# Substitutions in a minibinder against a DUF4258 domain-containing protein

The target is a DUF4258 domain-containing protein.

Target sequence: MELRFYLDSATGQPHIRNHGVDEEEVEDVLTNPGEDRPGRDGSRVAIGRTASGRYLKVVYVRDPKQDSVFVITAYELRGKPLLAYRRRQRRKHR

Starting binder sequence: GEGEFELSPEVKAEITRRLREAVEANKGKLSSLEQQKIGQKILREVLRKNGVVFDESMSSEASDFALTRSYMFLREEMMRFVAASAAQ

The two are predicted to dock like this:
């Protein structure tokens, strides 16, 4: 799976770096997400845990030609959204 | 309301015009990578010109929703022009 990232015009770096998220963390989540569903706007949303123990929400699109994923943004889940995700995961595994 | 972000009709029209021009200039022969690069460039330039800023002072959720909605509009338009070009 090849990942491409939306780039910040000012820095030339992936936009996710503005949220303190790096590419390896996004790859962790997309390789084995706990949740992967359609977004409200036709994008995809993946939620999962990184190797370091952070939980991320990743917003992405699939390339119709299948060989890559374009990551629009990603950020850490905290608080109520994280608790809601964990509740959904417990229902799946009970 | 977080679901209230919308690009103005004027900004949308500029995105659409630049995408159409780019697809026509390439005779509809854009690779997936080229589409992403061209689309990302057009989006950044049009948003900057029109004062649409996704900065860190906004919550991550709100700013990322606006970015995502804007990018998905652009992507849908690009796909439409590429498909129309291939049909000709």

All structures and binding effects described here are computed predictions, not experimental measurements.

## Design 1: D64A/L67N

With D64A/L67N, predicted affinity falls sharply. In the starting binder's helix 3, D64 hydrogen-bonds to target H15, H19 and T73, while L67 rests against target Y6, H15 and I72. Alanine cannot make those bonds, and asparagine puts a polar group in a largely hydrophobic spot. Either could contribute, but the variant cannot be placed reliably on the target.

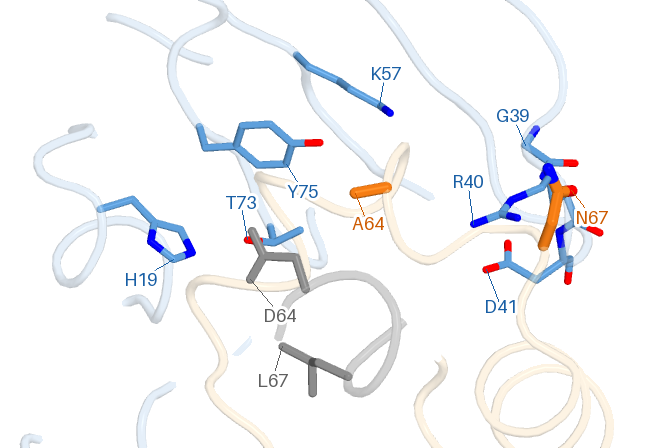
D64A/L67N overlaid on the earlier pose, with old side chains in gray, new ones in orange and target residues, including H19, T73 and Y75, in blue. The close-ups each come from a single predicted structure, whose polar contacts are dashed; a bond that most other predictions lack is treated as absent in the text.

## Design 2: D64P/Y71R

D64P/Y71R drops predicted affinity far below the start and leaves the binding geometry uncertain. Proline removes the hydrogen-bonding side chain of binder D64 and may distort helix 3. Arginine puts a charge where the ring of binder Y71 lies against target Y6, F70 and I72, probably a poor exchange.

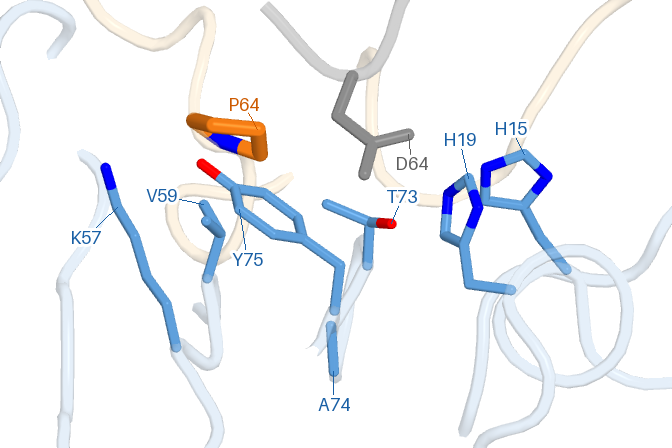
D64P overlaid on the earlier pose, near target H15, H19 and T73.

## Design 3: E61R/M72I

Predicted affinity falls steeply with E61R/M72I. On the starting helix 3, E61 contacts target Y75, and M72 reaches target D41, G42, S43 and V61. The charge reversal or isoleucine's shorter, branched shape could be responsible, though no dependable model of the complex emerges.

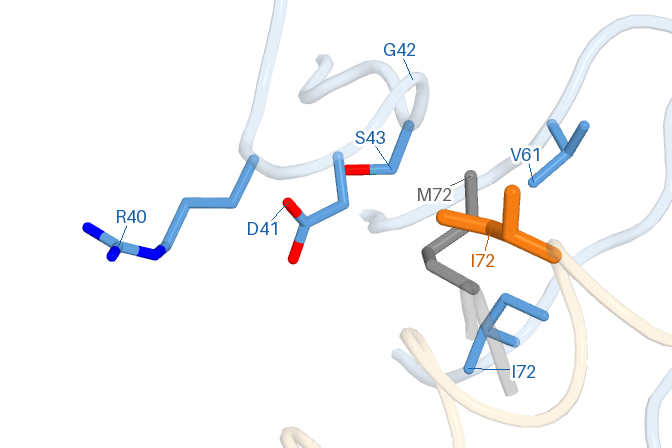
M72I beside target D41, G42, S43 and V61.

## Design 4: Q36M/T68W

Q36M/T68W brings a large fall in predicted affinity. Binder Q36, in helix 2, makes a hydrogen bond to target R4 that methionine is unlikely to replace. Binder T68 fits against target V59 and I72, where tryptophan may be too bulky. The new contacts cannot be assigned with confidence.

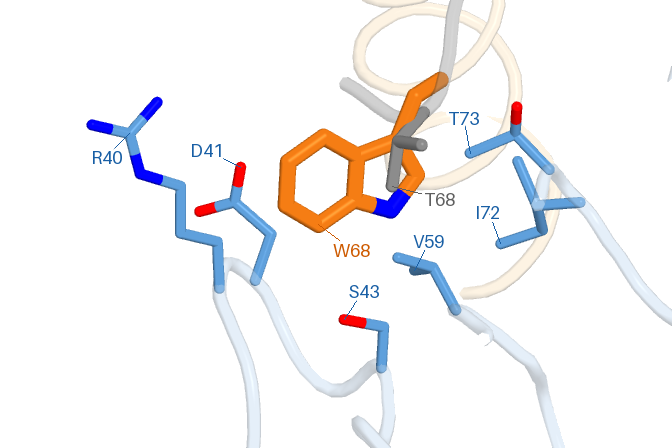
T68W with target S43, V59 and I72.

## Design 5: S32N/E56L

After S32N/E56L, predicted affinity is much lower, and the binder's placement is unclear. Binder S32, in helix 2, hydrogen-bonds to target D63, and the longer asparagine might spoil that geometry. Binder E56 lies in a loop without lasting target contact, so the contacts explain little of so large a fall.

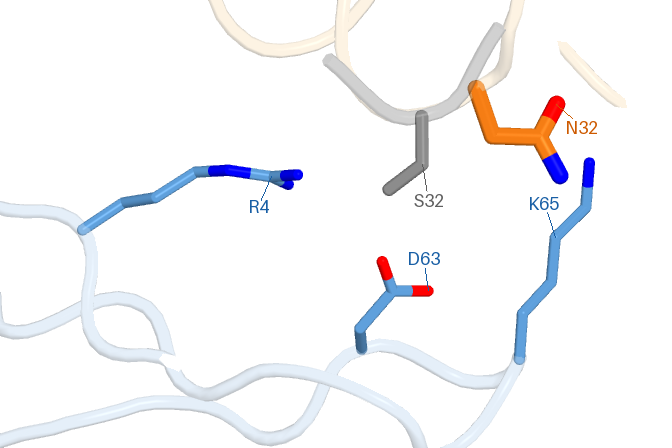
S32N overlaid on the earlier pose, near target R4, D63 and K65.

## Design 6: Q36M/E61P

Q36M/E61P also lowers predicted affinity greatly, so the start remains the best design so far. Methionine again removes the amide that bonds to target R4, while proline replaces the glutamate lying against target Y75 and may strain helix 3. Neither explanation can be checked, because the modelled complex is unreliable.

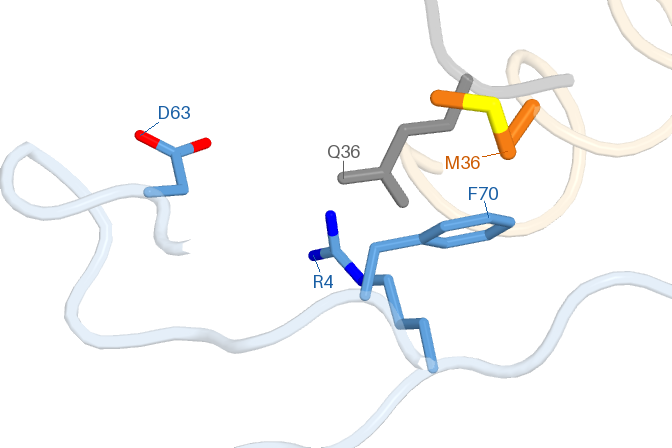
Q36M among target R4, D63 and F70.

## Design 7: S60D/D64S

Predicted affinity rises with S60D/D64S, and both substitutions carry forward. Binder position 60 loses a faint contact with target H19, and S64 only grazes target D41, I72 and T73, giving up aspartate's hydrogen bonds. The binder shifts, however: its Q40 bonds to the backbone of target F5 and its F54 meets target Y6, while bonds to target R4 and D63 disappear. The benefit may come from this reseating, and D64 is evidently dispensable here.

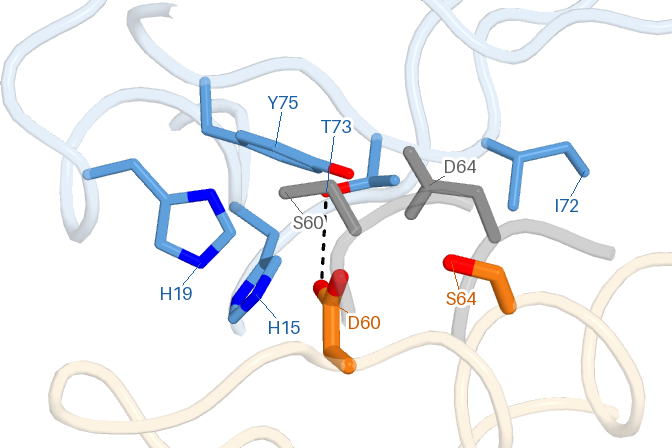
S60D/D64S near target H15, H19 and T73, with the old binder overlaid on the new pose.

## Design 8: R44M/L47M

Against the new best design so far, R44M/L47M sharply reduces predicted affinity. In helix 2, binder position 44 trades target S9 for Y6, and position 47 loses its light touch on that tyrosine. The binder moves and makes other hydrogen bonds, but loses its recently gained Q40 and F54 contacts, which may outweigh them.

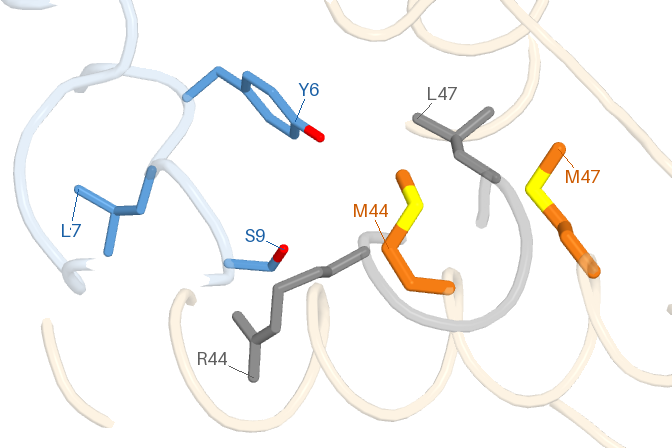
R44M/L47M beside target Y6, L7 and S9.

## Design 9: L43I/M72H

L43I/M72H sends predicted affinity far down, with no trustworthy bound arrangement. Beforehand, binder L43 brushes target Y6 and F70, and binder M72 lies against target G42. Isoleucine favors helices less than leucine does, and histidine is more polar and less flexible than methionine, so either might disturb the fit.

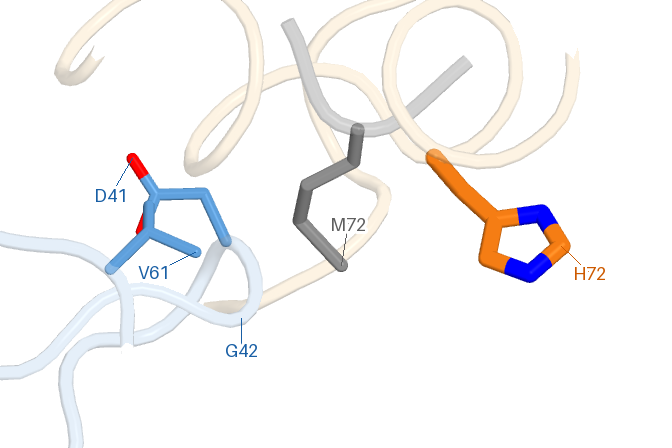
M72H overlaid on the earlier pose, near target D41, G42 and V61.

## Design 10: D60S/L67W

A steep fall in predicted affinity follows D60S/L67W. Binder position 60 has no persistent contact before or after. Binder L67 touches target Y6 and I72, whereas tryptophan keeps only Y6. The binder shifts and loses its F54 contacts with target Y6 and H15, suggesting that the large ring is hard to accommodate.

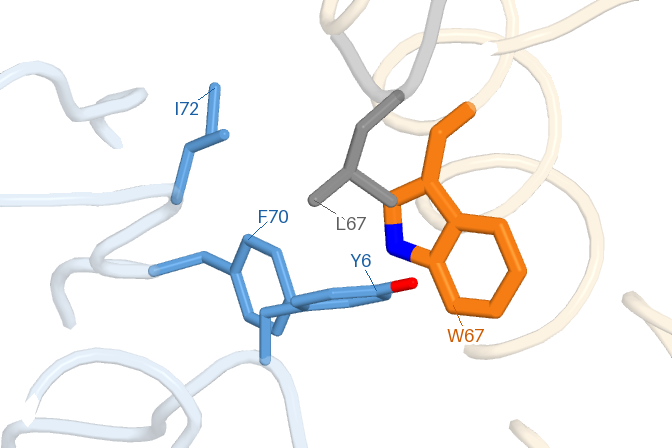
L67W with target Y6, F70 and I72.

## Design 11: Q36A/Q40M

With Q36A/Q40M, predicted affinity drops heavily, and the binding mode is unresolved. Alanine removes most of the binder side chain that leans on target R4. Binder Q40 hydrogen-bonds to the backbone of target F5 and L7, and methionine, similar in length but lacking the amide, probably leaves those groups without a partner.

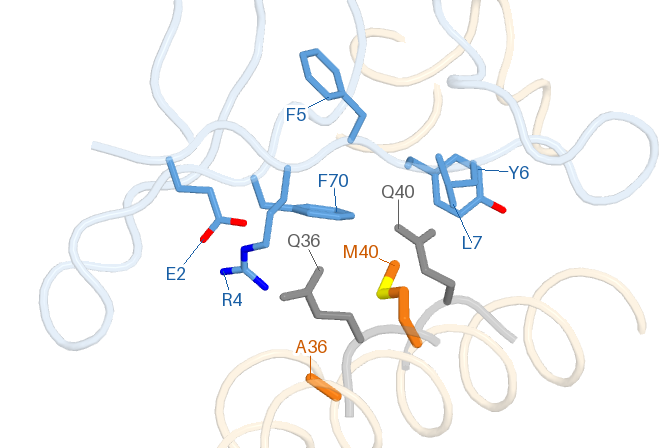
Q36A/Q40M overlaid on the earlier pose, near target R4, F5 and L7.

## Design 12: S64I/L67S

Predicted affinity falls a long way with S64I/L67S. Isoleucine may crowd the spot where binder S64 skims target D41, I72 and T73, while serine probably cannot cover target Y6 and I72 as binder L67 does. The variant's position is too uncertain to confirm either idea.

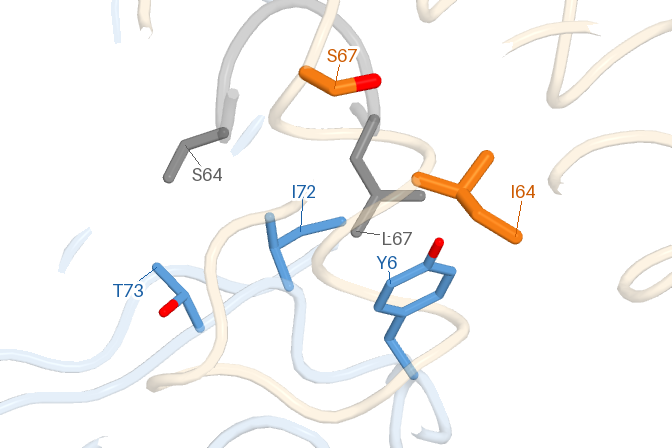
S64I/L67S overlaid on the earlier pose, near target Y6, I72 and T73.

## Design 13: Q36E/R44N

Q36E/R44N raises predicted affinity and becomes the best design so far. Where binder Q36 simply rests against target R4, glutamate adds a salt bridge and also touches target F70. Binder N44 keeps arginine's contact with target S9 and adds hydrogen bonds to target Y6 and the L7 backbone. Both changes look chemically favorable, but they arrive together and the binder shifts, so neither can take sole credit.

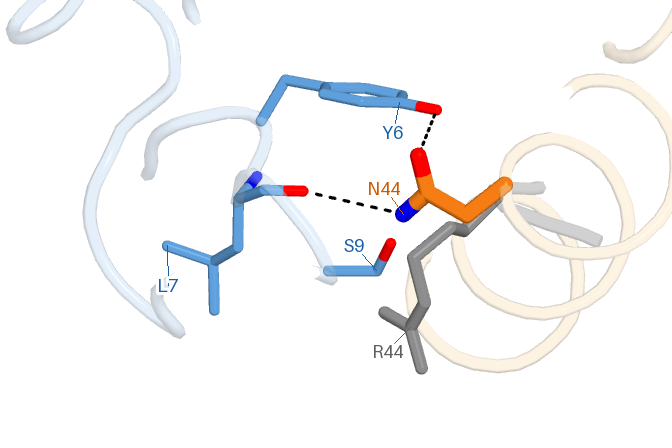
R44N beside target Y6, L7 and S9.

## Design 14: D60P/S85K

Predicted affinity rises with D60P/S85K, and both are kept. By now binder D60 contacts target H19 and Y75, and proline does the same. Binder position 85 makes no consistent contact either way, while binder S32 regains its hydrogen bond to target D63. Proline may suit the target's rings or steady the early part of helix 3, though its effect is not isolated.

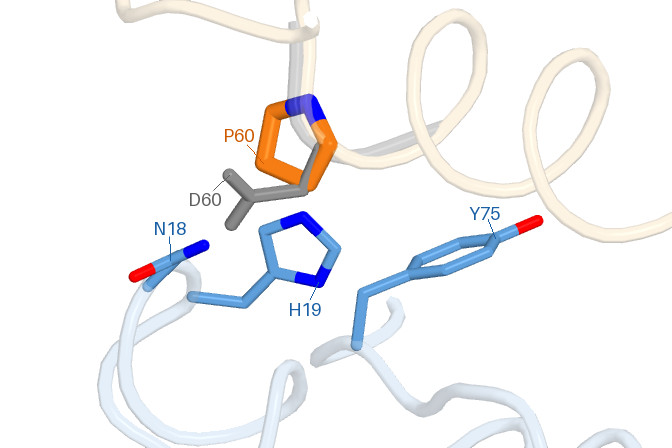
D60P with target N18, H19 and Y75.

## Design 15: N44E/T68V

N44E/T68V lowers predicted affinity. Binder E44 hydrogen-bonds to target Y6 and S9, but loses asparagine's bond to the L7 backbone and brings a negative charge close to target D8. Binder V68 retains threonine's contact with target V59 and adds I72. Repulsion and losses elsewhere, including the bond to target D63, may outweigh the gains.

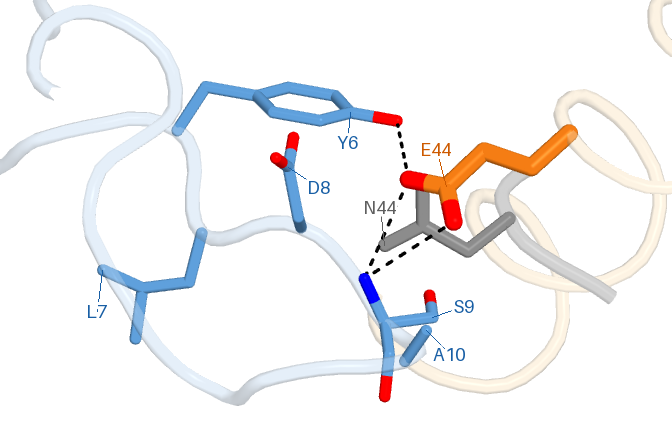
N44E among target Y6, L7, D8 and S9.

## Design 16: E36Y/S63R

With E36Y/S63R, predicted affinity falls sharply. Binder Y36 still contacts target R4 and F70 and adds a bond to the F5 backbone, but cannot form glutamate's salt bridge. Binder R63 exchanges serine's hydrogen bond to target H19 for glancing contacts with N18 and H19. Losing these polar interactions, along with binder N44's bond to target L7, plausibly explains the fall.

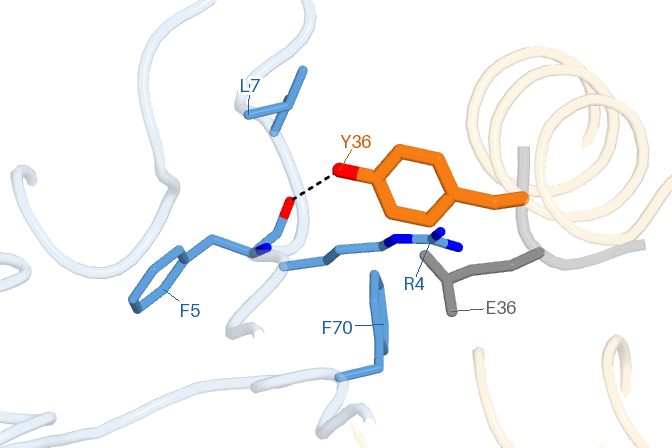
E36Y beside target R4, F5 and F70.

## Design 17: N44Y/R75L

Predicted affinity falls with N44Y/R75L. Binder Y44 hydrogen-bonds to target D8, H15 and N18 in place of asparagine's bonds to Y6 and L7. In helix 3, L75 loses arginine's contact with target V61, and binder L33 and E36 stop nestling against target R4. The new bonds apparently do not repay these losses.

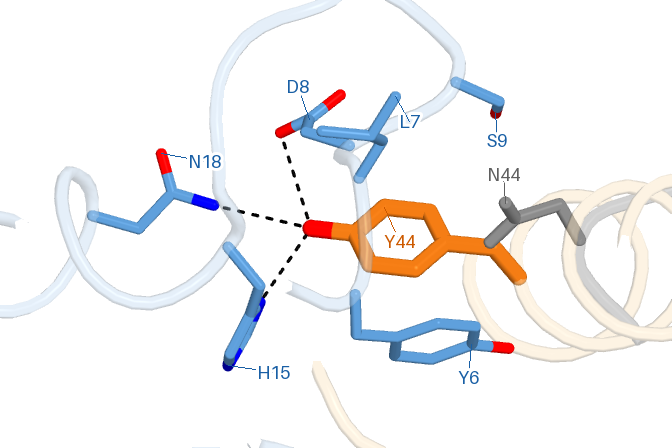
N44Y with target Y6, D8, H15 and N18.

## The best design: Q36E/R44N/S60P/D64S/S85K

Design 14 is the best overall, with predicted affinity far above the start and a confidently modelled interface.

Final binder sequence: GEGEFELSPEVKAEITRRLREAVEANKGKLSSLEQEKIGQKILNEVLRKNGVVFDESMSPEASSFALTRSYMFLREEMMRFVAAKAAQ

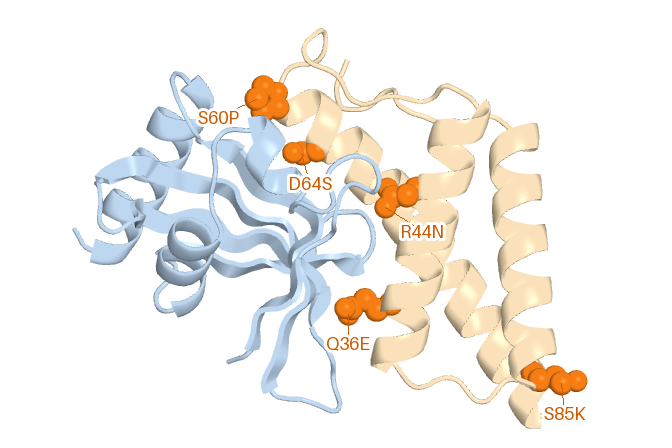
The whole final complex, with the target pale blue, the binder pale orange and side chains that differ from the start as orange spheres.

## What this target wants from a binder

Along binder helix 2, the predictions favor matched polar groups: serine at 32 for target D63, glutamate at 36 for target R4, and amides at 40 and 44 for the backbone of target L7.

Along helix 3, they favor keeping binder L67 and Y71 against target Y6 and I72, a compact T68 against target V59, and flexible M72 and R75 beside target V61. Small side chains appear to suit the early part of this helix, where binder P60, S63 and S64 meet the target patch formed by H19, T73 and Y75.

The predictions argue against tryptophan at binder position 67 or 68, polar replacements for L67, Y71 or M72, loss of the Q40 amide, and negative charge near target D8. Because every design changes two residues, each preference is an inference. Overall, shape and charge matching seem to matter more than simply adding contacts.